Mutating a minibinder against an ASCH domain protein

The starting design is a 66-residue minibinder that lays its second and third helices against an ASCH domain-containing protein from the TACK group. All structures here are models, and computation alone decides whether a mutation strengthens, weakens or maintains binding.

Target sequence: MQKKLKFKGKYKEALISGRKKTTLRLSTELKPGDIVILEAGEEELGEAVIERVLDIRIEELTDKHAAEDGFSSKAELLRELKSIYGSSVLREGTRLKLIKFELRKGEVGEK

Starting design: MEERLKKFKKYFFKLVGRKPTREDYQNYEIMLAAVKTMTDEEFEEQIEVLKRLIKEADNGGAKFAN

The two are predicted to dock like this:
């Protein structure tokens, strides 16, 4: 069965536009080349290809990482990560999986 | 304190959900150090988010944040 990569509904527009092309997860079994269904809230957006899965430490996140993750700044990104994983994730040295994906052309939403 | 650390260990590795890797243990130790400095309220919040993430993973979702 095809794996899903789920997101909060508030990220739907950013995912569709390609502004959000990464996600940060504490753990993943996804590998480059995997095909997943992107889902925002209760809405399937289409298929995406996993392009890269990189290890990154919390203190290595930059405004550029935040922008590719759909945020206007590093501070906003860190605030979201704290909300999701709790404040312990912000401790220096904590490792996350940076998952880069590409939503397939023409496969947006239910079309 | 010791009950708090044991509880965090339980939920952290339940979230991992598979045989822990060296990276999982490294993250555990780092995040545990943060837990040691938390107030009771901060700790309760930390546990609640882990429980939520575990439920989301059990319901077929990938372990994820944003």

On binder helix 2, N27 hydrogen-bonds to the backbone of target R95, while I30, M31 and A34 cover a stretch from target S88 to T94. On helix 3, Q46 hydrogen-bonds to target Y85 and S88, and V49 and L53 lie against the target's I84–Y85 patch. Binder R18 and E23 form salt bridges with target E29 and K97, and the binder's tail reaches target R25.

Each variant is made from, and compared with, the reference: the best design so far, initially the starting one. Mutations always refer to the binder.

1. Problem: What does T37E, on helix 2, do to binding? Solution: It is predicted to strengthen binding. The threonine has no lasting contact with the target, whereas the longer, negatively charged glutamate forms a salt bridge with target R91. That pairing probably explains the gain, although binder K63 also picks up a backbone hydrogen bond to target R25 and binder A33 loosens against R91. This variant becomes the reference.

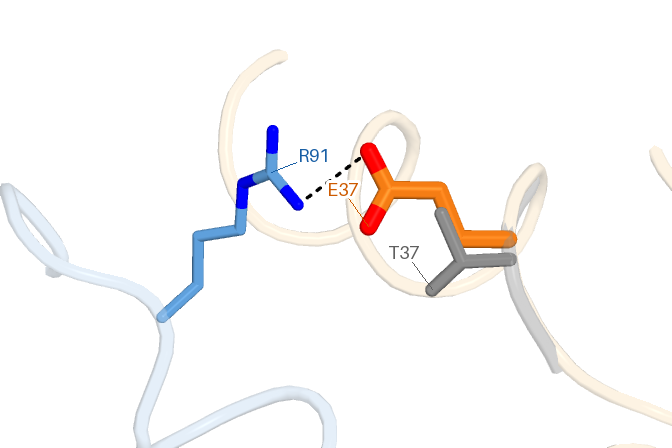
T37E beside target R91, with the old side chain gray, the new one orange and target residues blue, as in all close-ups. These views use one predicted model apiece and draw its polar contacts as dashes; the description keeps to bonds found in a majority of the models.

2. Problem: How does the design fare with E23K and M31Y, both on helix 2? Solution: The pair is predicted to weaken binding severely, and no reliable placement of the binder emerges. In the reference, E23 pairs with target K97 but lies near the like-charged D55, so lysine could trade one repulsion for another. M31 nestles against target S88, V89 and T94, where a rigid tyrosine may not fit. Either mutation could be responsible.

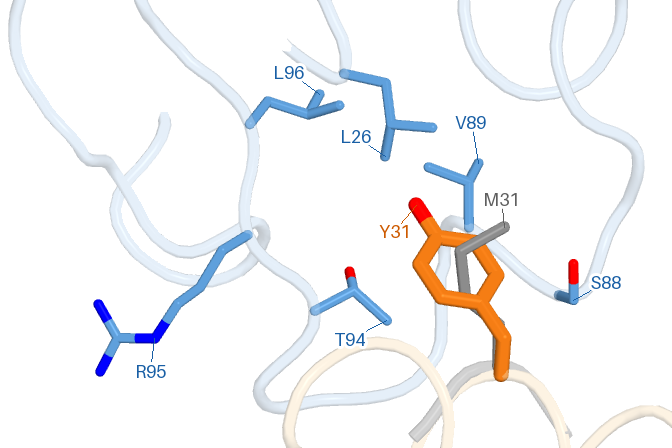
M31Y with target L26, S88, V89, T94, R95 and L96.

3. Problem: What follows from G60K and A65S in the tail? Solution: Predicted binding is essentially unchanged. The backbone hydrogen bond from G60 to target K6 gives way to a lysine that rests against K6 and forms a salt bridge with target E42. Serine gives up the alanine's faint contacts. A new charge pair is evidently no guarantee of improvement, and the reference stays.

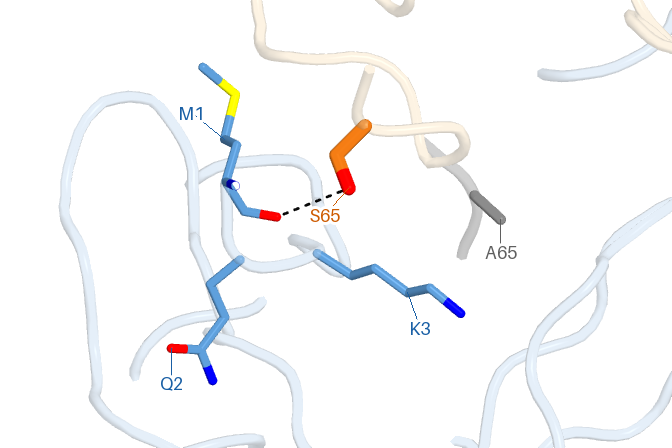
A65S near target M1, Q2 and K3, with the old binder superposed on the new pose.

4. Problem: Does A33N, on helix 2, alter binding? Solution: It is predicted to leave binding much as it is. Alanine and asparagine both merely graze target R91, so the added amide finds no partner. The salt bridge between binder R18 and target E29 drops out without an evident overall cost. The mutation is not kept.

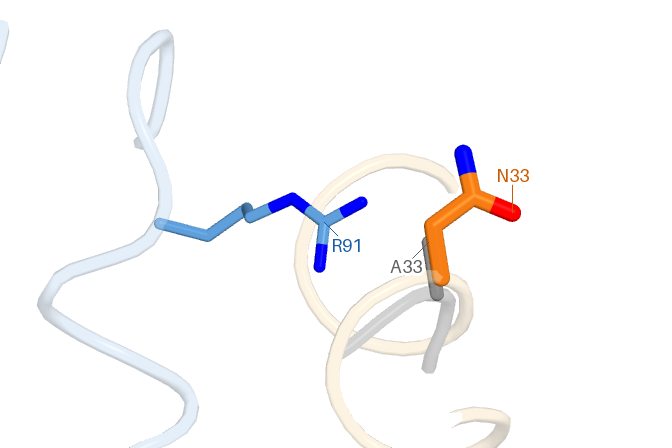
A33N beside target R91.

5. Problem: What happens with N27Q on helix 2 and F64I in the tail? Solution: The prediction shows no real change in binding. Glutamine retains an amide, keeps the hydrogen bond to the backbone of target R95 and also reaches T94. Isoleucine gives up the phenylalanine's contact with target K6 and only brushes I84 and Y85. Elsewhere, binder V49 gains target G86, while contacts lapse at binder R18, E23 and M31, including the salt bridge to target K97. The reference stands.

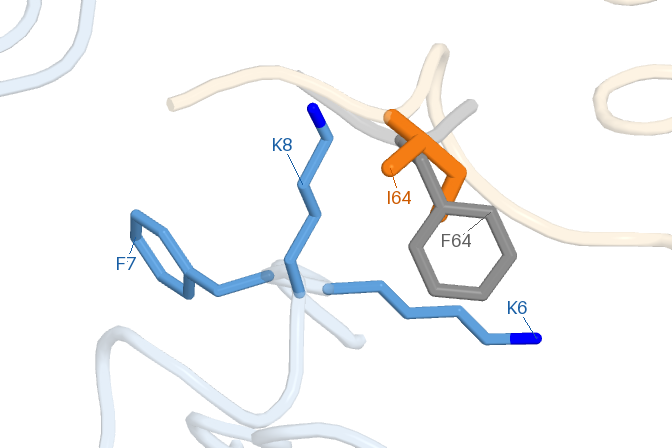
F64I with target K6, F7 and K8.

6. Problem: What is the effect of E23F, on helix 2? Solution: Binding is predicted to weaken. Phenylalanine removes the repulsion from target D55 and lies across D55, R95, L96 and K97, but it cannot form the salt bridge to K97. Binder Q46 also loses its hydrogen bond to the backbone of target S87. A nonpolar ring seems poorly suited to this largely charged patch, however much of it the ring covers.

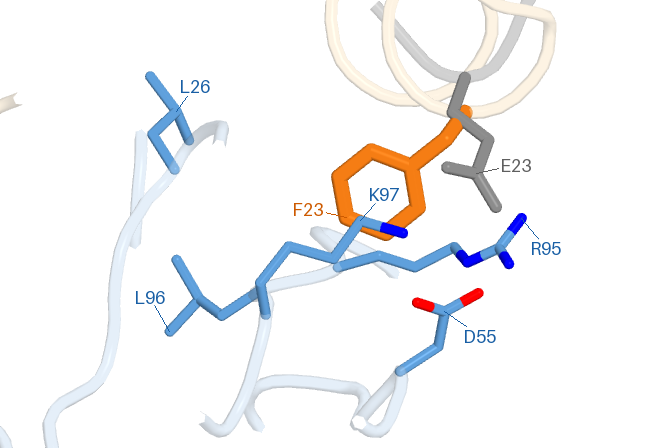
E23F with target L26, D55, R95, L96 and K97.

7. Problem: How do Q46F on helix 3 and A65R in the tail affect binding? Solution: They are predicted to weaken it drastically, leaving the binder's position uncertain. Q46 hydrogen-bonds to the backbone of target Y85, S87 and S88 and to the S88 side chain, none of which a phenylalanine side chain can do. That loss is a plausible cause, but arginine also brings positive charge to a position near target K6, K8 and R25.

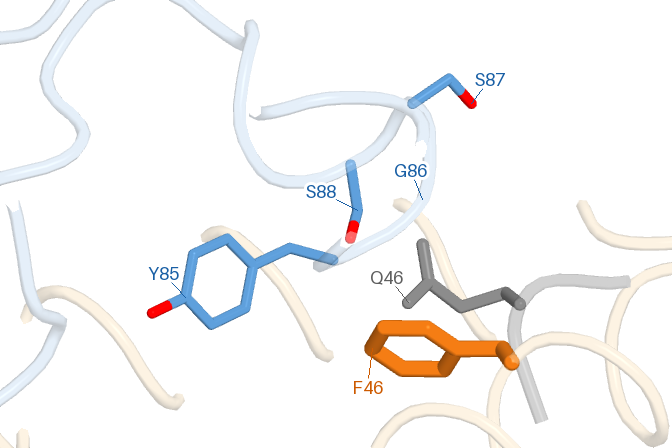
Q46F with target Y85, G86, S87 and S88.

8. Problem: What comes of N27T on helix 2 together with K63R in the tail? Solution: A large loss of binding is predicted, with no trustworthy model of the complex. Threonine is short and branched, and may be unable to reach the backbone of target R95 as asparagine and glutamine do. K63R keeps the charge at a residue that holds target R25 through its backbone. Position 27 is thus the likelier cause, though it is not tested alone.

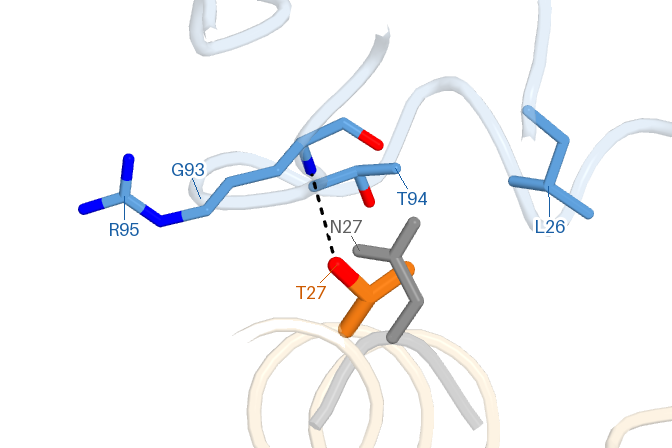
N27T with target L26, G93, T94 and R95.

9. Problem: Does A65Y, in the tail, make a difference? Solution: Binding is predicted to hold steady. Tyrosine settles against target K6, F7 and K8, which alanine only skims. The added contact brings no clear benefit, perhaps because ordering a flexible tail has a cost of its own. The reference is unchanged.

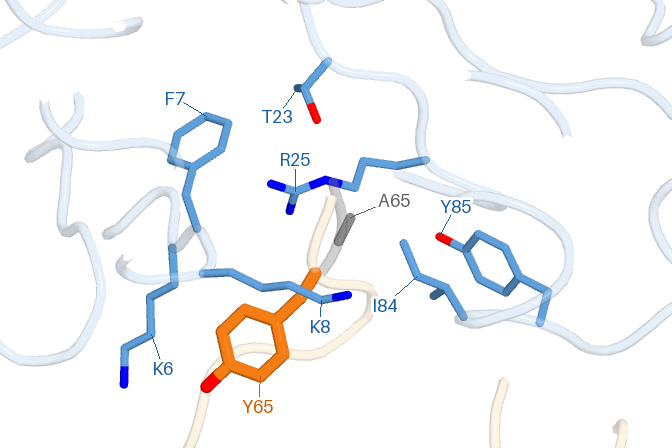
A65Y with target K6, F7, K8, T23, R25, I84 and Y85.

10. Problem: What results from L53Q on helix 3 with A65S in the tail? Solution: Together they are predicted to strengthen binding. Leucine contacts target I84 and Y85, whereas glutamine keeps only I84, and serine just grazes target R25. Elsewhere, binder F12 and L15 on helix 1 now meet target L26 and Y85, and binder D24 hydrogen-bonds to target S27. The gain may come from this broader seating. A65S brings no gain alongside G60K in variant 3, which hints at L53Q without isolating it. Both mutations enter the reference.

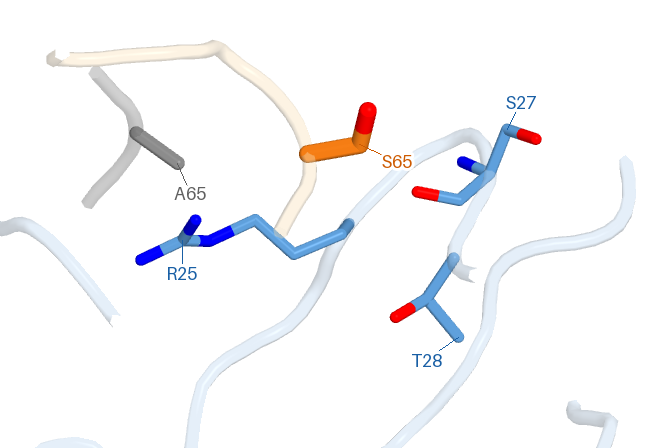
A65S near target R25, S27 and T28, with the old binder superposed on the new pose.

11. Problem: How does the new reference respond to M31K on helix 2 and F64M in the tail? Solution: Binding is predicted to weaken sharply, and the binder finds no dependable position. M31 now lies among target L26, S88, V89 and T94, a mostly nonpolar setting where a lysine charge would probably be costly. F64 rests against target L26, S27 and Y85, and methionine removes its flat ring. The two effects cannot be separated.

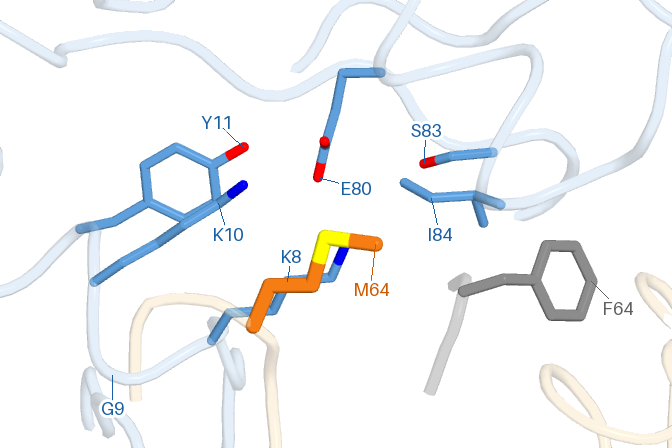
F64M near target K8, Y11, S83 and I84, with the variant superposed on the earlier design's pose.

12. Problem: What does R18P, in the loop before helix 2, do? Solution: It is predicted to weaken binding. Arginine supplies a hydrogen bond to target S27 and a salt bridge to E29, while proline makes no lasting contact. The binder shifts, its R22 takes over the bridge to E29, and F12 and L15 leave target L26 and Y85. Since the bridge is replaced, the loss may owe more to the altered seating.

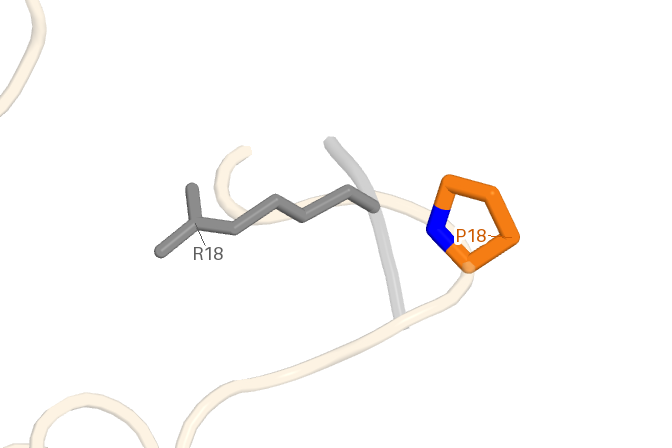
R18P, with the old binder superposed on the new pose and no target residue close enough to draw.

13. Problem: What is the outcome of N27H and M31W, a turn apart on helix 2? Solution: The pair is predicted to weaken binding greatly, and the complex cannot be modelled with any certainty. Histidine may not reproduce the asparagine's hydrogen bond to the backbone of target R95. Tryptophan may crowd the space that methionine fills between target L26, S88, V89 and T94. Either or both could unseat the helix.

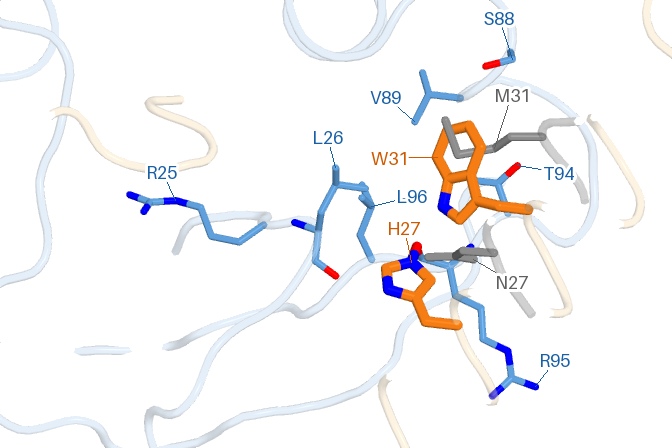
N27H and M31W with target R25, L26, S88, V89, T94, R95 and L96.

14. Problem: How does R18S, in the loop, combine with N27Q on helix 2? Solution: Much weaker binding is predicted. Serine loses the arginine's links to target S27 and E29, and glutamine lies against target L26 instead of bonding to R95. As with R18P, the binder shifts, its R22 pairs with E29, and its F12 and L15 disengage. Glutamine keeps the R95 bond in variant 5, so its effect seems to depend on the rest of the design.

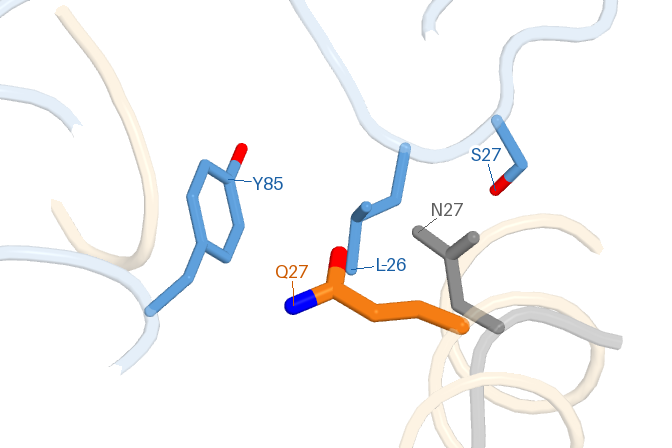
N27Q near target L26, S27 and Y85, with the old binder superposed on the new pose.

15. Problem: What happens with F12W on helix 1 and M31F on helix 2? Solution: These mutations are predicted to weaken binding substantially. Tryptophan loses the contact F12 has with target L26. At position 31, phenylalanine keeps target S88 and V89 but not L26 or T94. Binder L15, D24 and I30 also lose their hold on target Y85, S27 and T94, respectively. The larger rings may prop the surfaces apart, though neither can be blamed alone.

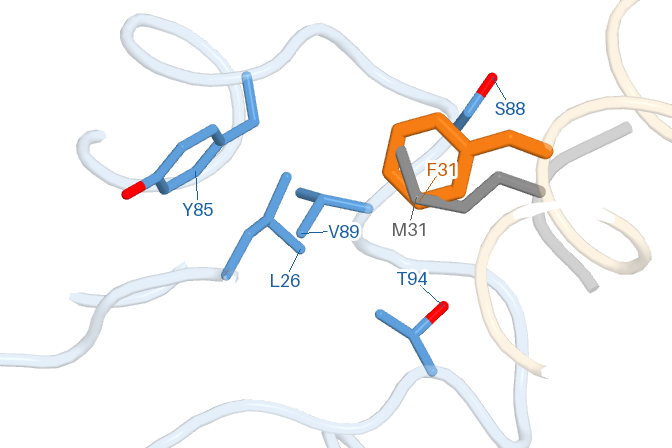
M31F with target L26, Y85, S88, V89 and T94.

16. Problem: What does A33F, on helix 2, mean for binding? Solution: The prediction is for weaker binding. Phenylalanine leans on target R91, which alanine scarcely reaches, and binder F64 loses contact with target S27. The contacts do not clearly explain the decline. With the smaller asparagine tolerated here, bulk beside R91 is a possible cause.

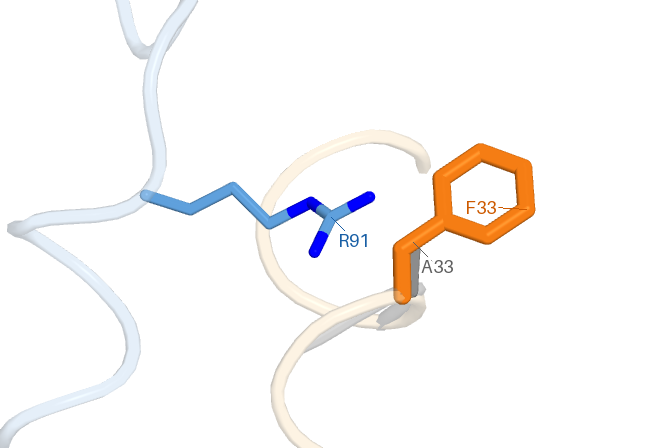
A33F beside target R91.

17. Problem: How do Q53H on helix 3 and S65F in the tail fare? Solution: They are predicted to weaken binding heavily, and no convincing arrangement of the complex remains. Histidine puts a stiffer side chain where glutamine meets target I84, and phenylalanine adds bulk where serine skims target R25. Tyrosine is tolerated at position 65 in an earlier reference, so ring size alone is an incomplete explanation, and the cause remains open.

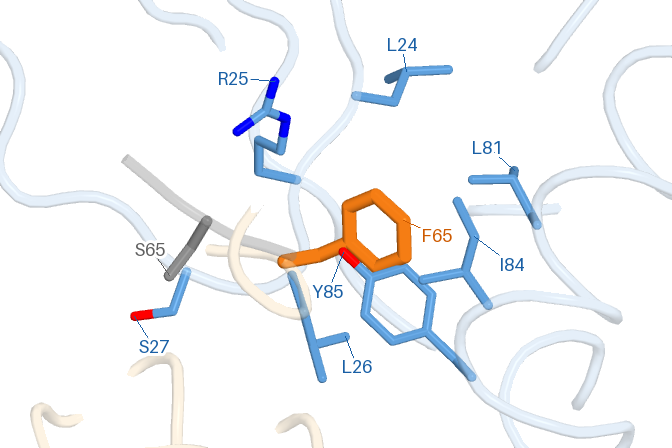
S65F near target R25, L26, S27, I84 and Y85, with the variant superposed on the earlier design's pose.

18. Problem: What follows from A33N on helix 2 and V49A on helix 3? Solution: Binding is predicted to strengthen. Asparagine, like alanine, only brushes target R91. Valine presses against target I84, Y85 and G86, whereas alanine touches the S83–G86 stretch lightly, and binder F12 leaves target L26. These thinner contacts do not explain the gain, although a smaller side chain might let helix 3 sit more comfortably. A33N alone is neutral in an earlier reference, which tentatively points to V49A. Both are carried forward.

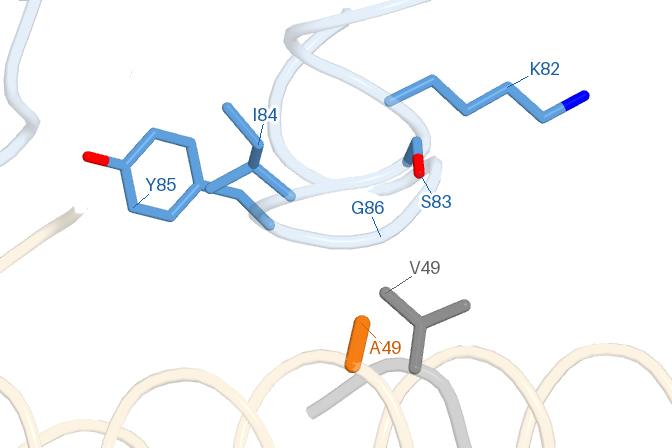
V49A with target K82, S83, I84, Y85 and G86.

19. Problem: What do K63F and S65I, both in the tail, do? Solution: They are predicted to leave binding about the same. The lysine has no persistent contact in this reference, and phenylalanine only grazes target K6, R25 and T28. Isoleucine skims target R25 and Y85, much as serine skims K8, R25 and I84. Neither greasier side chain finds a snug site, and the reference stays.

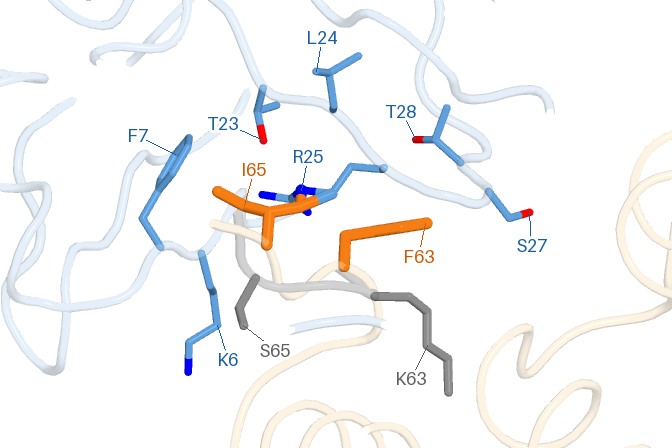
K63F and S65I with target K6, F7, T23, L24, R25, S27 and T28.

The best design overall is variant 18, which carries A33N, T37E, V49A, L53Q and A65S. It is predicted to bind far more strongly than the starting design, and its interface is modelled with confidence.

Final design: MEERLKKFKKYFFKLVGRKPTREDYQNYEIMLNAVKEMTDEEFEEQIEALKRQIKEADNGGAKFSN

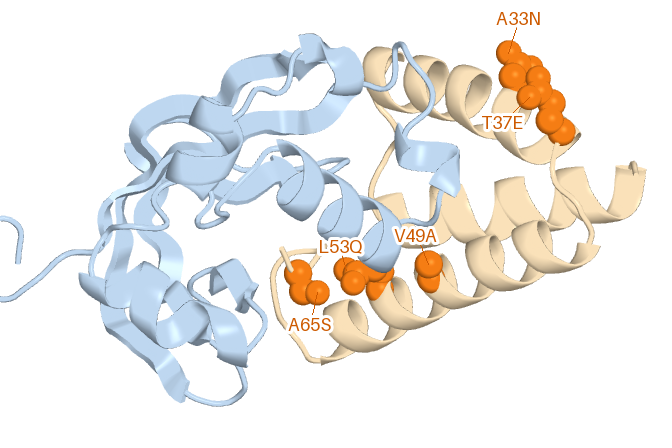
The whole final complex, with the target pale blue, the binder pale orange and side chains that differ from the start as orange spheres.

For this target, the predictions favor a flexible, nonpolar methionine at binder position 31, set among target L26, S88, V89 and T94 and flanked by binder I30 and A34. They favor amides at positions 27 and 46 to hydrogen-bond to the target backbone at R95 and around Y85–S88. This evidence is indirect, since these positions change only in paired mutations. Single mutations support glutamate at 37 to pair with target R91, arginine over proline at 18 near target E29, and glutamate over phenylalanine at 23.

Facing target I84 and Y85, the favored design has a small alanine at 49 and a polar glutamine at 53, each gained with a partner mutation, while binder L15 and F64 rest against Y85. Extra tail contacts at 60, 63 and 65 bring no predicted gain. The changes to avoid are rings or a charge at 31, phenylalanine at 23 or 33, and replacements that sacrifice the hydrogen bonds of 27 and 46.